Student: What surface does this antibody Fv cover on its target, an HxlR family transcriptional regulator from Paenibacillaceae?

Target: MKEFDVSCIETISEVLQFLSGKWTFLVITELLKEPQRFNQLRRNLGNVNTKGLTDTLRNLEEHQMIRREVFPTVPVTVEYSITDKGKAFSDIFTEINRWKKEWDLKLVTH

Starting Fv: VH: QVQLQQSGAELMKPGASVKISCKSTGYSITDDIMEWIKQRPGHGLEWIGEIVPGYLIINYNEKFKGKATFTADTSSNTAYMQLSSLTFEDSAVYYCARVPLSGEHNVMDYWGQGTSVTVSS VL: DIVMTQSPSSLSASLGGRVTITCKASQDIEKYLGWYQHRPGKGPRLLIHYTSELAPGIPSRFSGGGSGRDYSFNISNLEPEDIATYYCLQSLSFFTFGGGTKLEIK

Modelled complex:
Amino acid sequence: MKEFDVSCIETISEVLQFLSGKWTFLVITELLKEPQRFNQLRRNLGNVNTKGLTDTLRNLEEHQMIRREVFPTVPVTVEYSITDKGKAFSDIFTEINRWKKEWDLKLVTH
Amino acid sequence: QVQLQQSGAELMKPGASVKISCKSTGYSITDDIMEWIKQRPGHGLEWIGEIVPGYLIINYNEKFKGKATFTADTSSNTAYMQLSSLTFEDSAVYYCARVPLSGEHNVMDYWGQGTSVTVSS
Amino acid sequence: DIVMTQSPSSLSASLGGRVTITCKASQDIEKYLGWYQHRPGKGPRLLIHYTSELAPGIPSRFSGGGSGRDYSFNISNLEPEDIATYYCLQSLSFFTFGGGTKLEIK
């Protein structure tokens, strides 16, 4: 895997594009802990604004990283949860962190 | 041409409830956020809360929880705010305002003309 | 909760002059700040968003700036139609209005 063809470049580029949102990574990390309602997420992310969080959740749902469920309670209950696709993505974040730590150490020891 | 048209002035007695409407034209209320704002005489503007009809999100300023209730009717493109258990402190002009979800920034770009609520015994 | 401290509370200036209004936030608001004009009998109007970006149709004699906790708003070449109350609004976490500045032209 030292060479990327056009298809591989297009696939990786698509992923990087949908991950570019300011809150995207933080929402994923919160939903890896447990399913949450909008206001739980908002509080846990440090009181992000409604537009920013709504945009992030819509983007993640469109890419099947999270699931939005509407329950017919009174009042209506809406819950967000991480999908199996989203859970599997956490391994990629782990590898990014390991790469960054390794190279930070290498640059300091030289 | 986006416009927000609010219902007319209301004269109310203490303890009653009032429902203010905000009819939108030029866009669908399911595409955007509707904000509600209070202005008491001699005071500045105060944020009450918001509804996102397209995503079934409702947020209240803690000060107004139990006082204000937001609903929306997507078929008539109209948002509503109900104020319950009215007191003299609820006498104010109330505004609705839109925050577009499609824009880059979190701003109230269009406002209604205001609805005056007067509570007197 | 984010508190916005707006000054001055009232201001008087001459036609063709210039005024400056300031807002200080209780924490860094990352330039999530707008400026709104409120004329009596009308709904408020957006003038500036994201600290310095003019809303559509707003003349360049309105300007804004700042960062972190400290923000400013300027009106140059004052006109009679500028008689209004002006508000800053933080939009980083929900919304908080400044106390307002009532502008009179003498």
């Amino acid at each position: 895997m030292k060479e990327f063809d056009v298809s591989c470049i297009e696939t990786i580029s698509e992923v990087l594009q949908f991950l570019s949102g300011k809150w995207t990574f933080l929402v994923i990390t919160e939903l890896l802990k447990e399913p949450q309602r909008f206001n739980q997420l908002r509080r846990n992310l440090g009181n992000v604004n409604t537009k920013g969080l709504t945009d992030t959740l819509r983007n993640l749902e469109e890419h099947q990283m999270i699931r939005r469920e509407v329950f017919p309670t009174v009042p209506v209950t809406v819950e967000y949860s991480i999908t199996d696709k989203g859970k599997a993505f956490s391994d990629i974040f782990t590898e990014i962190n390991r790469w960054k730590k390794e190279w930070d150490l290498k640059l300091v020891t030289h | 041409q986006v416009q927000l048209q609010q219902s007319g002035a209301e004269l109310m007695k203490p303890g009653a409830s009032v429902k203010i409407s905000c009819k939108s034209t030029g866009y669908s209320i399911t595409d955007d956020i509707m904000e509600w704002i209070k202005q008491r005489p001699g005071h500045g503007l105060e944020w009450i809360g918001e509804i996102v009809p397209g995503y079934l999100i409702i947020n209240y300023n803690e000060k107004f929880k139990g006082k204000a209730t937001f609903t929306a009717d997507t078929s008539s493109n109209t948002a509503y705010m109900q104020l319950s258990s009215l007191t003299f402190e609820d006498s104010a002009v109330y505004y609705c305002a839109r925050v577009p979800l499609s824009g880059e920034h979190n701003v109230m770009d269009y406002w209604g003309q205001g609805t005056s609520v007067t509570v007197s015994s | 909760d984010i508190v916005m401290t707006q000054s001055p509370s009232s201001l008087s200036a001459s036609l063709g002059g210039r005024v400056t209004i300031t807002c200080k936030a209780s924490q860094d608001i990352e330039k999530y700040l707008g400026w709104y004009q409120h004329r009596p009998g009308k709904g408020p109007r957006l003038l500036i968003h994201y600290t310095s970006e003019l809303a559509p149709g707003i003349p360049s004699r309105f300007s804004g700036g700042g960062s972190g906790r400290d923000y400013s708003f300027n009106i140059s070449n004052l006109e009679p139609e500028d008689i209004a109350t002006y508000y800053c609004l933080q939009s980083l976490s929900f919304f908080t209005f400044g106390g307002g500045t009532k502008l009179e032209i003498k």

Tutor: A helical patch bearing F38, R42, T50, K51, T54 and R58, plus strand residues R68, V70 and V78 and loop residues K22, N47 and N49. Bare residues are the target's; HC and LC mark the antibody's heavy and light chains, each numbered sequentially. Structures and binding changes here are computed, not measured.

Student: In CDR-H2, HC Y55 lies against T54 and R58. HC P100's backbone hydrogen-bonds K51, HC H105 grazes K51, and LC L92's backbone bonds N49. Does HC Y55D/P100L/H105S with LC L92Y strengthen binding?

Tutor: Yes, stronger binding is predicted, making this the reference. HC D55 forms a salt bridge with R58, and HC T30 gains a backbone bond there. Charge pairing plausibly outweighs the lost bonds to K51 and N49, though no substitution is isolated.

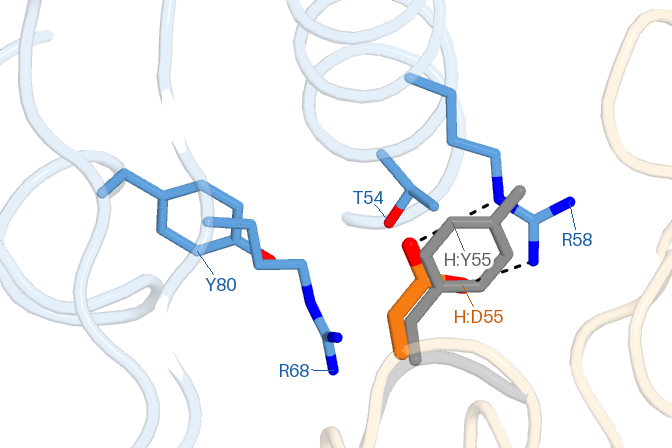
HC Y55D near T54, R58 and R68, with old side chains gray, new ones orange and target residues blue. In every panel, a dashed line is a polar contact in that particular model; the discussion ignores those that don't recur across predictions.

Student: HC D31 brushes R58, HC V52 skims T50 and T54, and HC I57 rests on F38. Does HC D31E/V52I/I57V weaken or strengthen binding?

Tutor: It weakens predicted binding sharply. HC I52 sits closer against both threonines and HC V57 still meets F38, so contacts don't explain the drop.

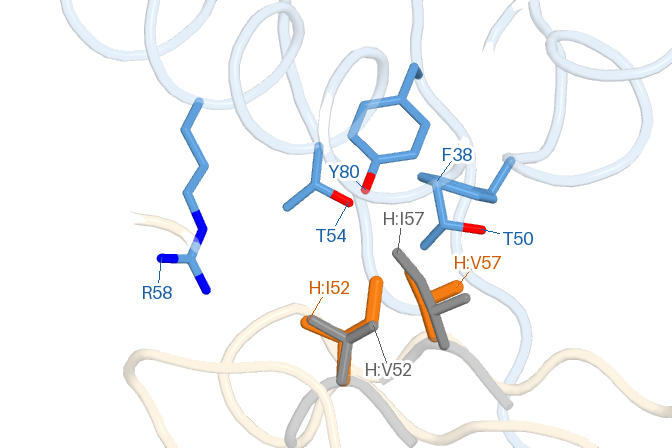
HC V52I/I57V beside F38, T50 and T54.

Student: HC I57 meets F38, and CDR-H3's HC L101 meets K51 and T54. HC I58 grazes N39; LC Y92 grazes N47 and N49. Would HC I57L/I58P/L101V with LC Y92F bind differently?

Tutor: Yes, far more weakly in the model, with no reliable placement. Proline may distort CDR-H2, and valine may fall short of T54.

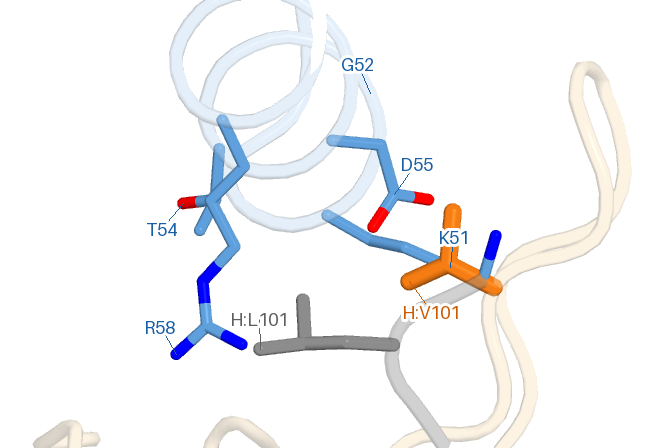
HC L101V near K51 and T54, overlaid on the earlier pose.

Student: HC T30's backbone bonds R58, and HC I58 brushes N39. Is HC T30N/I58D bad news?

Tutor: Yes, predicted binding suffers badly. HC D31 takes over the R58 bond, but HC L101 leaves T54 and HC G103 loses its K51 bond, suggesting an indirect disturbance of CDR-H3.

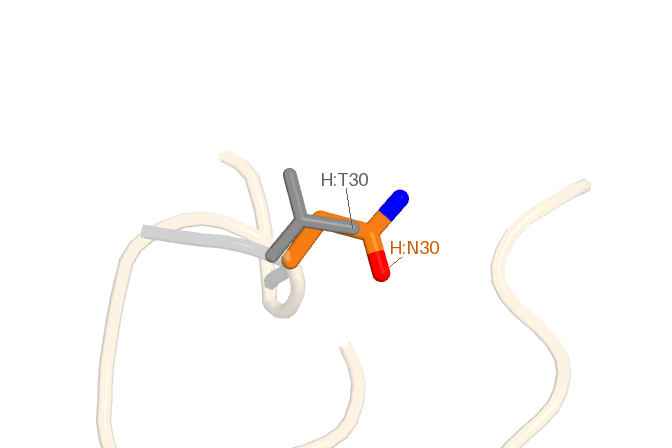
HC T30N, with no target residue close enough to draw.

Student: HC D55 pairs with R58, while HC S105 skims K51 and LC Y92 skims N47 and N49. How does HC D55Y/S105D with LC Y92V affect recognition?

Tutor: Predicted recognition suffers greatly. The pose shifts, tyrosine meets T54 but cannot make the salt bridge, and HC L101 slips off K51. Losing the charge pair probably contributes.

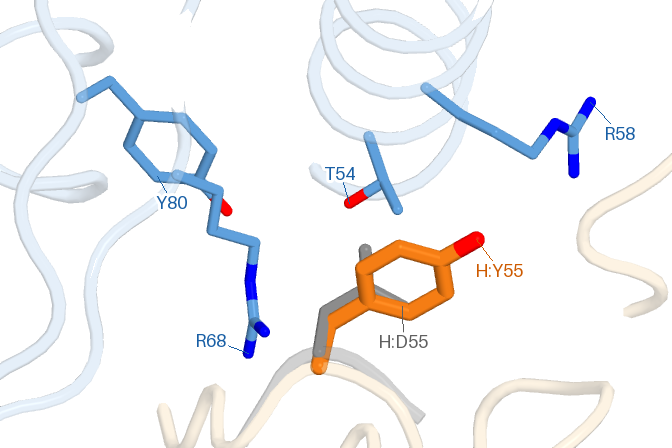
HC D55Y near T54, R58 and R68.

Student: HC D31 and HC G54 graze R58, HC I57 meets F38, and LC Y32 hydrogen-bonds K22. Is HC D31G/G54E/I57P with LC Y32D an upgrade or a downgrade?

Tutor: A steep predicted downgrade, leaving the pose uncertain. Removing a glycine and adding a proline could both strain CDR-H2.

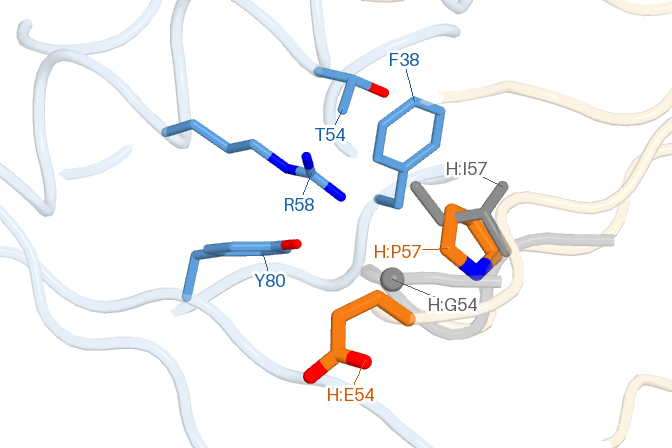
HC G54E/I57P near F38, T54 and R58.

Student: HC S28 has no lasting contact, and HC S102's backbone bonds the target's D55. Does HC S28T/S102G bring stronger binding?

Tutor: Yes, the prediction improves, and this becomes the reference. Glycine keeps that bond, HC T28 stays clear, and HC D31 gains a backbone bond to R58. Glycine may ease the CDR-H3 turn, although either substitution could be responsible.

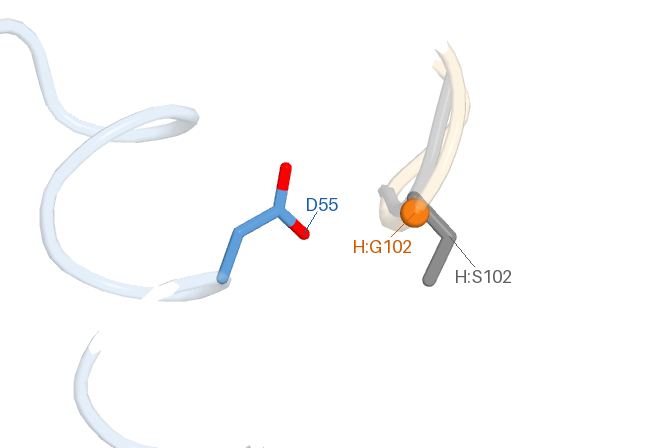
HC S102G beside the target's D55.

Student: HC I58 grazes N39, and HC L101 lies across K51 and T54. Does HC I58F/L101F weaken or strengthen binding?

Tutor: Computed binding weakens greatly. HC F101 keeps only K51, HC V99 leaves K51, and HC G102 and HC G103 lose their backbone bonds. The ring may fit this snug loop poorly.

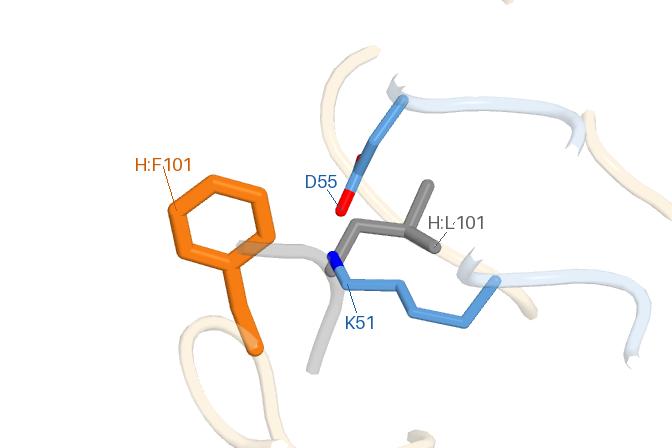
HC L101F near the target's K51 and D55, with the old binder overlaid on the new pose.

Student: HC D55 pairs with R58 and bonds R68 through a backbone contact; HC L56 covers V70 and V78. Would HC D55V/L56M bind differently?

Tutor: Yes, much weaker binding is expected. Valine meets T54 but gives up both arginines, and methionine retains only V78. Both polar and hydrophobic fit seem to suffer.

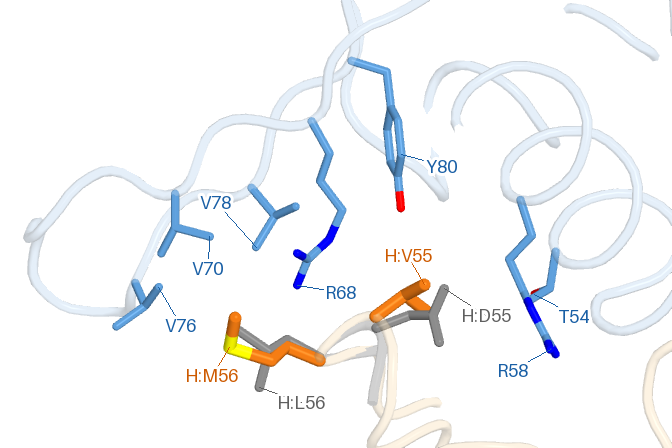
HC D55V/L56M near R58, R68, V70 and V78.

Student: HC D55 holds R58, HC I57 meets F38, and LC S91 skims N49. Is HC D55L/I57L with LC S91L bad news?

Tutor: Yes, predicted binding falls steeply, with no dependable pose. Leucine cannot balance R58's charge, and may also crowd N49.

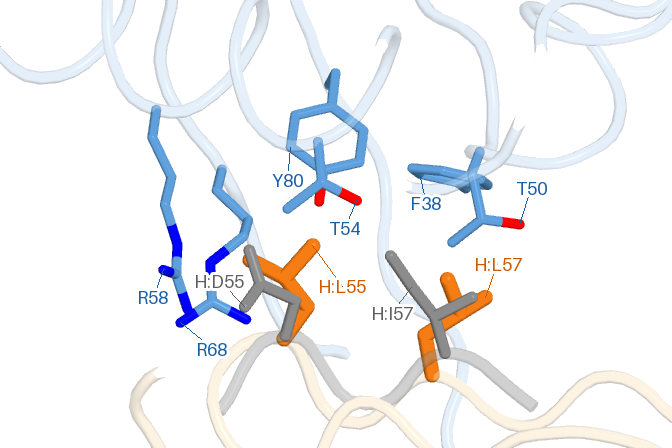
HC D55L/I57L near F38, R58 and R68.

Student: HC D55 holds R58, HC L101 meets K51 and T54, and LC Y32 now just grazes K22. What does HC D55Q/L101H with LC Y32S do to recognition?

Tutor: It suffers severely in the prediction, and placement is unreliable. Glutamine lacks the charge, and histidine may replace leucine's nonpolar surface poorly.

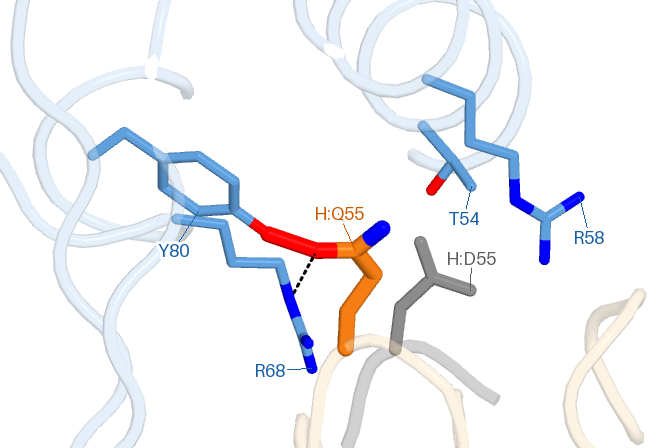
HC D55Q near T54, R58 and R68.

Student: HC E50 hydrogen-bonds T50, which HC V52 skims. HC G103's backbone bonds K51, which HC E104 brushes. Is HC E50Q/V52E/G103F/E104Q an upgrade or a downgrade?

Tutor: A large modelled downgrade, without a trustworthy pose. A ring replacing glycine could disrupt the backbone around K51, among several possible causes.

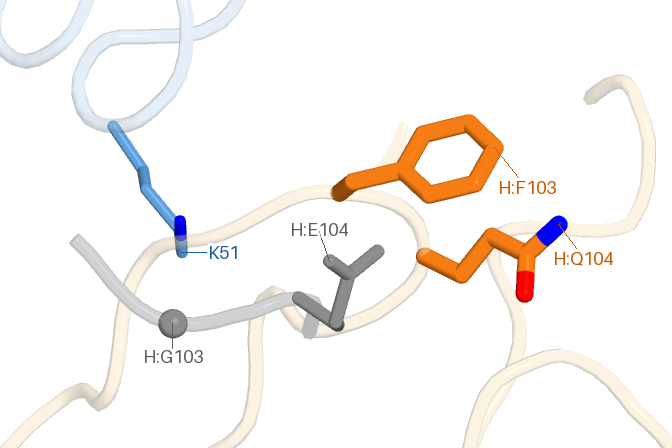
HC G103F/E104Q near K51, overlaid on the earlier pose.

Student: HC E50 bonds T50, HC I58 grazes N39, and HC L101 meets K51 and T54. Does HC E50Q/I58F/L101N strengthen binding?

Tutor: No, predicted binding drops far, and the pose is doubtful. Every replacement of HC L101 so far accompanies a large loss, suggesting leucine's shape matters, though none comes alone.

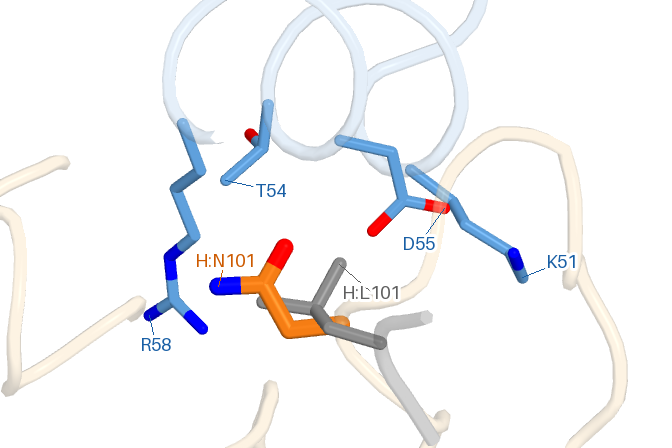
HC L101N near K51 and T54, overlaid on the earlier pose.

Student: HC D32 brushes R58, and HC N59 hydrogen-bonds N39 and T50. Does HC D32E/N59Q weaken or strengthen binding?

Tutor: Neither; the prediction is steady, so the reference stays. HC E32 drifts clear, while the longer glutamine bonds N39 and R42, perhaps an even trade.

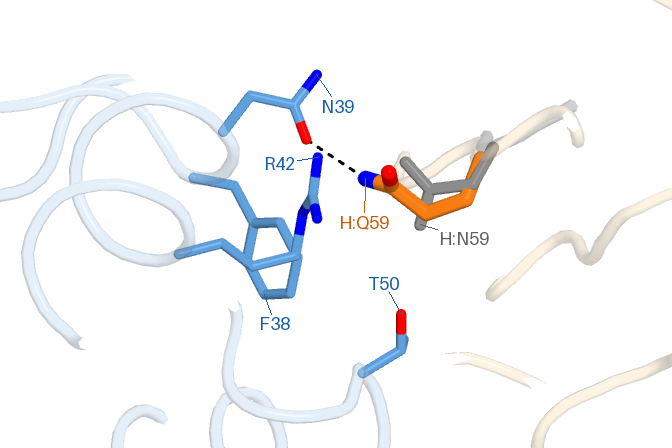
HC N59Q near N39, R42 and T50.

Student: HC E50 bonds T50, HC D55 pairs with R58, and LC E30 pairs with K22. Would HC E50D/D55Y with LC E30P bind differently?

Tutor: Yes, more weakly by prediction. HC D50 keeps T50 and tyrosine lies against T54 and R58, but both salt bridges vanish, along with CDR-H1's backbone bonds to R58. New contacts with F38, K51 and N49 apparently don't compensate.

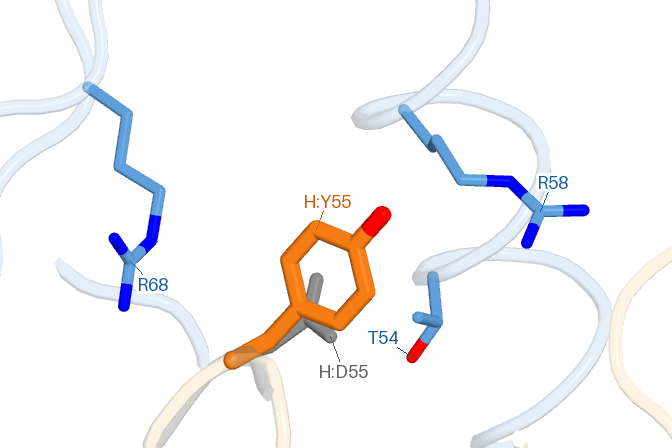
HC D55Y beside T54, R58 and R68.

Student: HC I58 grazes N39, LC Y32 grazes K22, and LC S91 grazes N49. Is HC I58D with LC Y32E/S91G bad news?

Tutor: No, predicted binding rises, giving a new reference. LC G91's backbone bonds N49, HC N106 settles against it and LC E32 brushes it; glycine may make room. HC D58 has no lasting contact, and its earlier loss alongside HC T30N evidently depends on context.

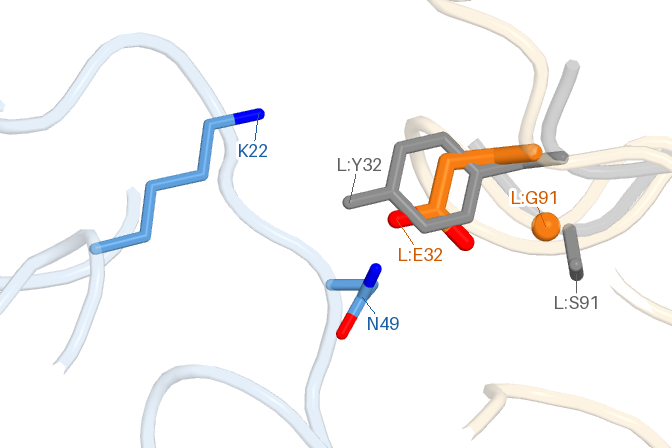
LC Y32E/S91G near K22 and N49.

Student: HC N59 now only skims R42 and T50, and LC E30 pairs with K22. How does HC N59H with LC E30T affect recognition?

Tutor: Predicted recognition looks essentially unchanged, so the reference stays. Histidine grazes N39 and R42, and threonine forfeits the salt bridge. New contacts, LC Y92 with N49 and LC F94 with N47, may offset that.

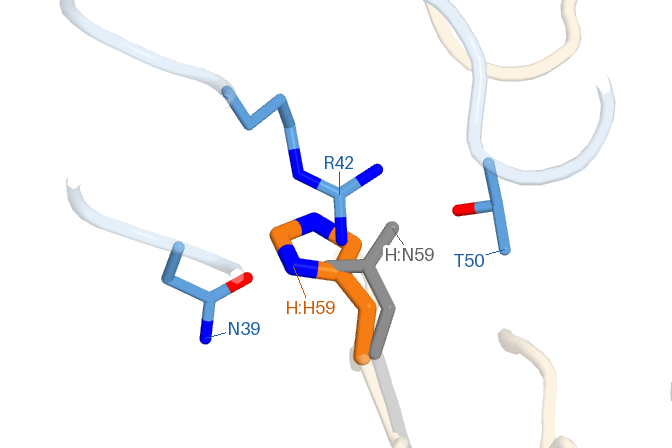
HC N59H near N39, R42 and T50.

Student: Which design is best overall?

Tutor: The one carrying HC S28T/Y55D/I58D/P100L/S102G/H105S and LC Y32E/S91G/L92Y, with a confidently modelled interface and far better predicted binding than the start.

Final Fv: VH: QVQLQQSGAELMKPGASVKISCKSTGYTITDDIMEWIKQRPGHGLEWIGEIVPGDLIDNYNEKFKGKATFTADTSSNTAYMQLSSLTFEDSAVYYCARVLLGGESNVMDYWGQGTSVTVSS VL: DIVMTQSPSSLSASLGGRVTITCKASQDIEKELGWYQHRPGKGPRLLIHYTSELAPGIPSRFSGGGSGRDYSFNISNLEPEDIATYYCLQGYSFFTFGGGTKLEIK

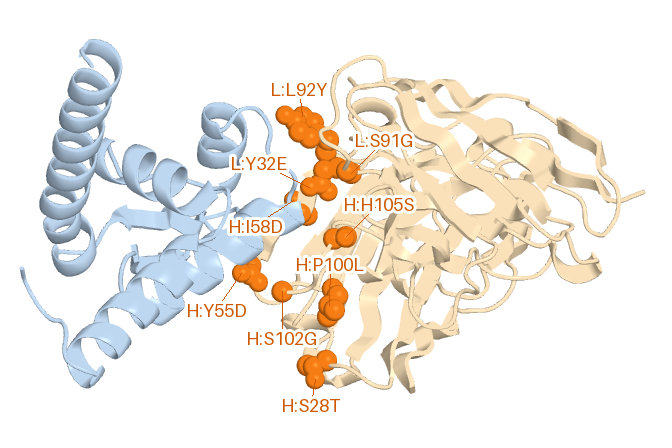
The final complex, with the target pale blue, the binder pale orange and changed side chains as orange spheres.

Student: What does this target want from a binder?

Tutor: The predictions favor aspartate at HC 55 against R58, glutamate at HC 50 by T50, and aliphatic side chains at HC L56 for V70 and V78, HC I57 for F38, and HC L101 for K51 and T54. Glycines at HC 102, HC 103 and LC 91 suit backbone bonds to the target's D55, K51 and N49. HC 59 and the K22 salt bridge look more negotiable.

They disfavor uncharged residues at HC 55, replacing HC L101, prolines in CDR-H2 and added bulk at HC 103. Since substitutions always come in groups, each preference remains an inference.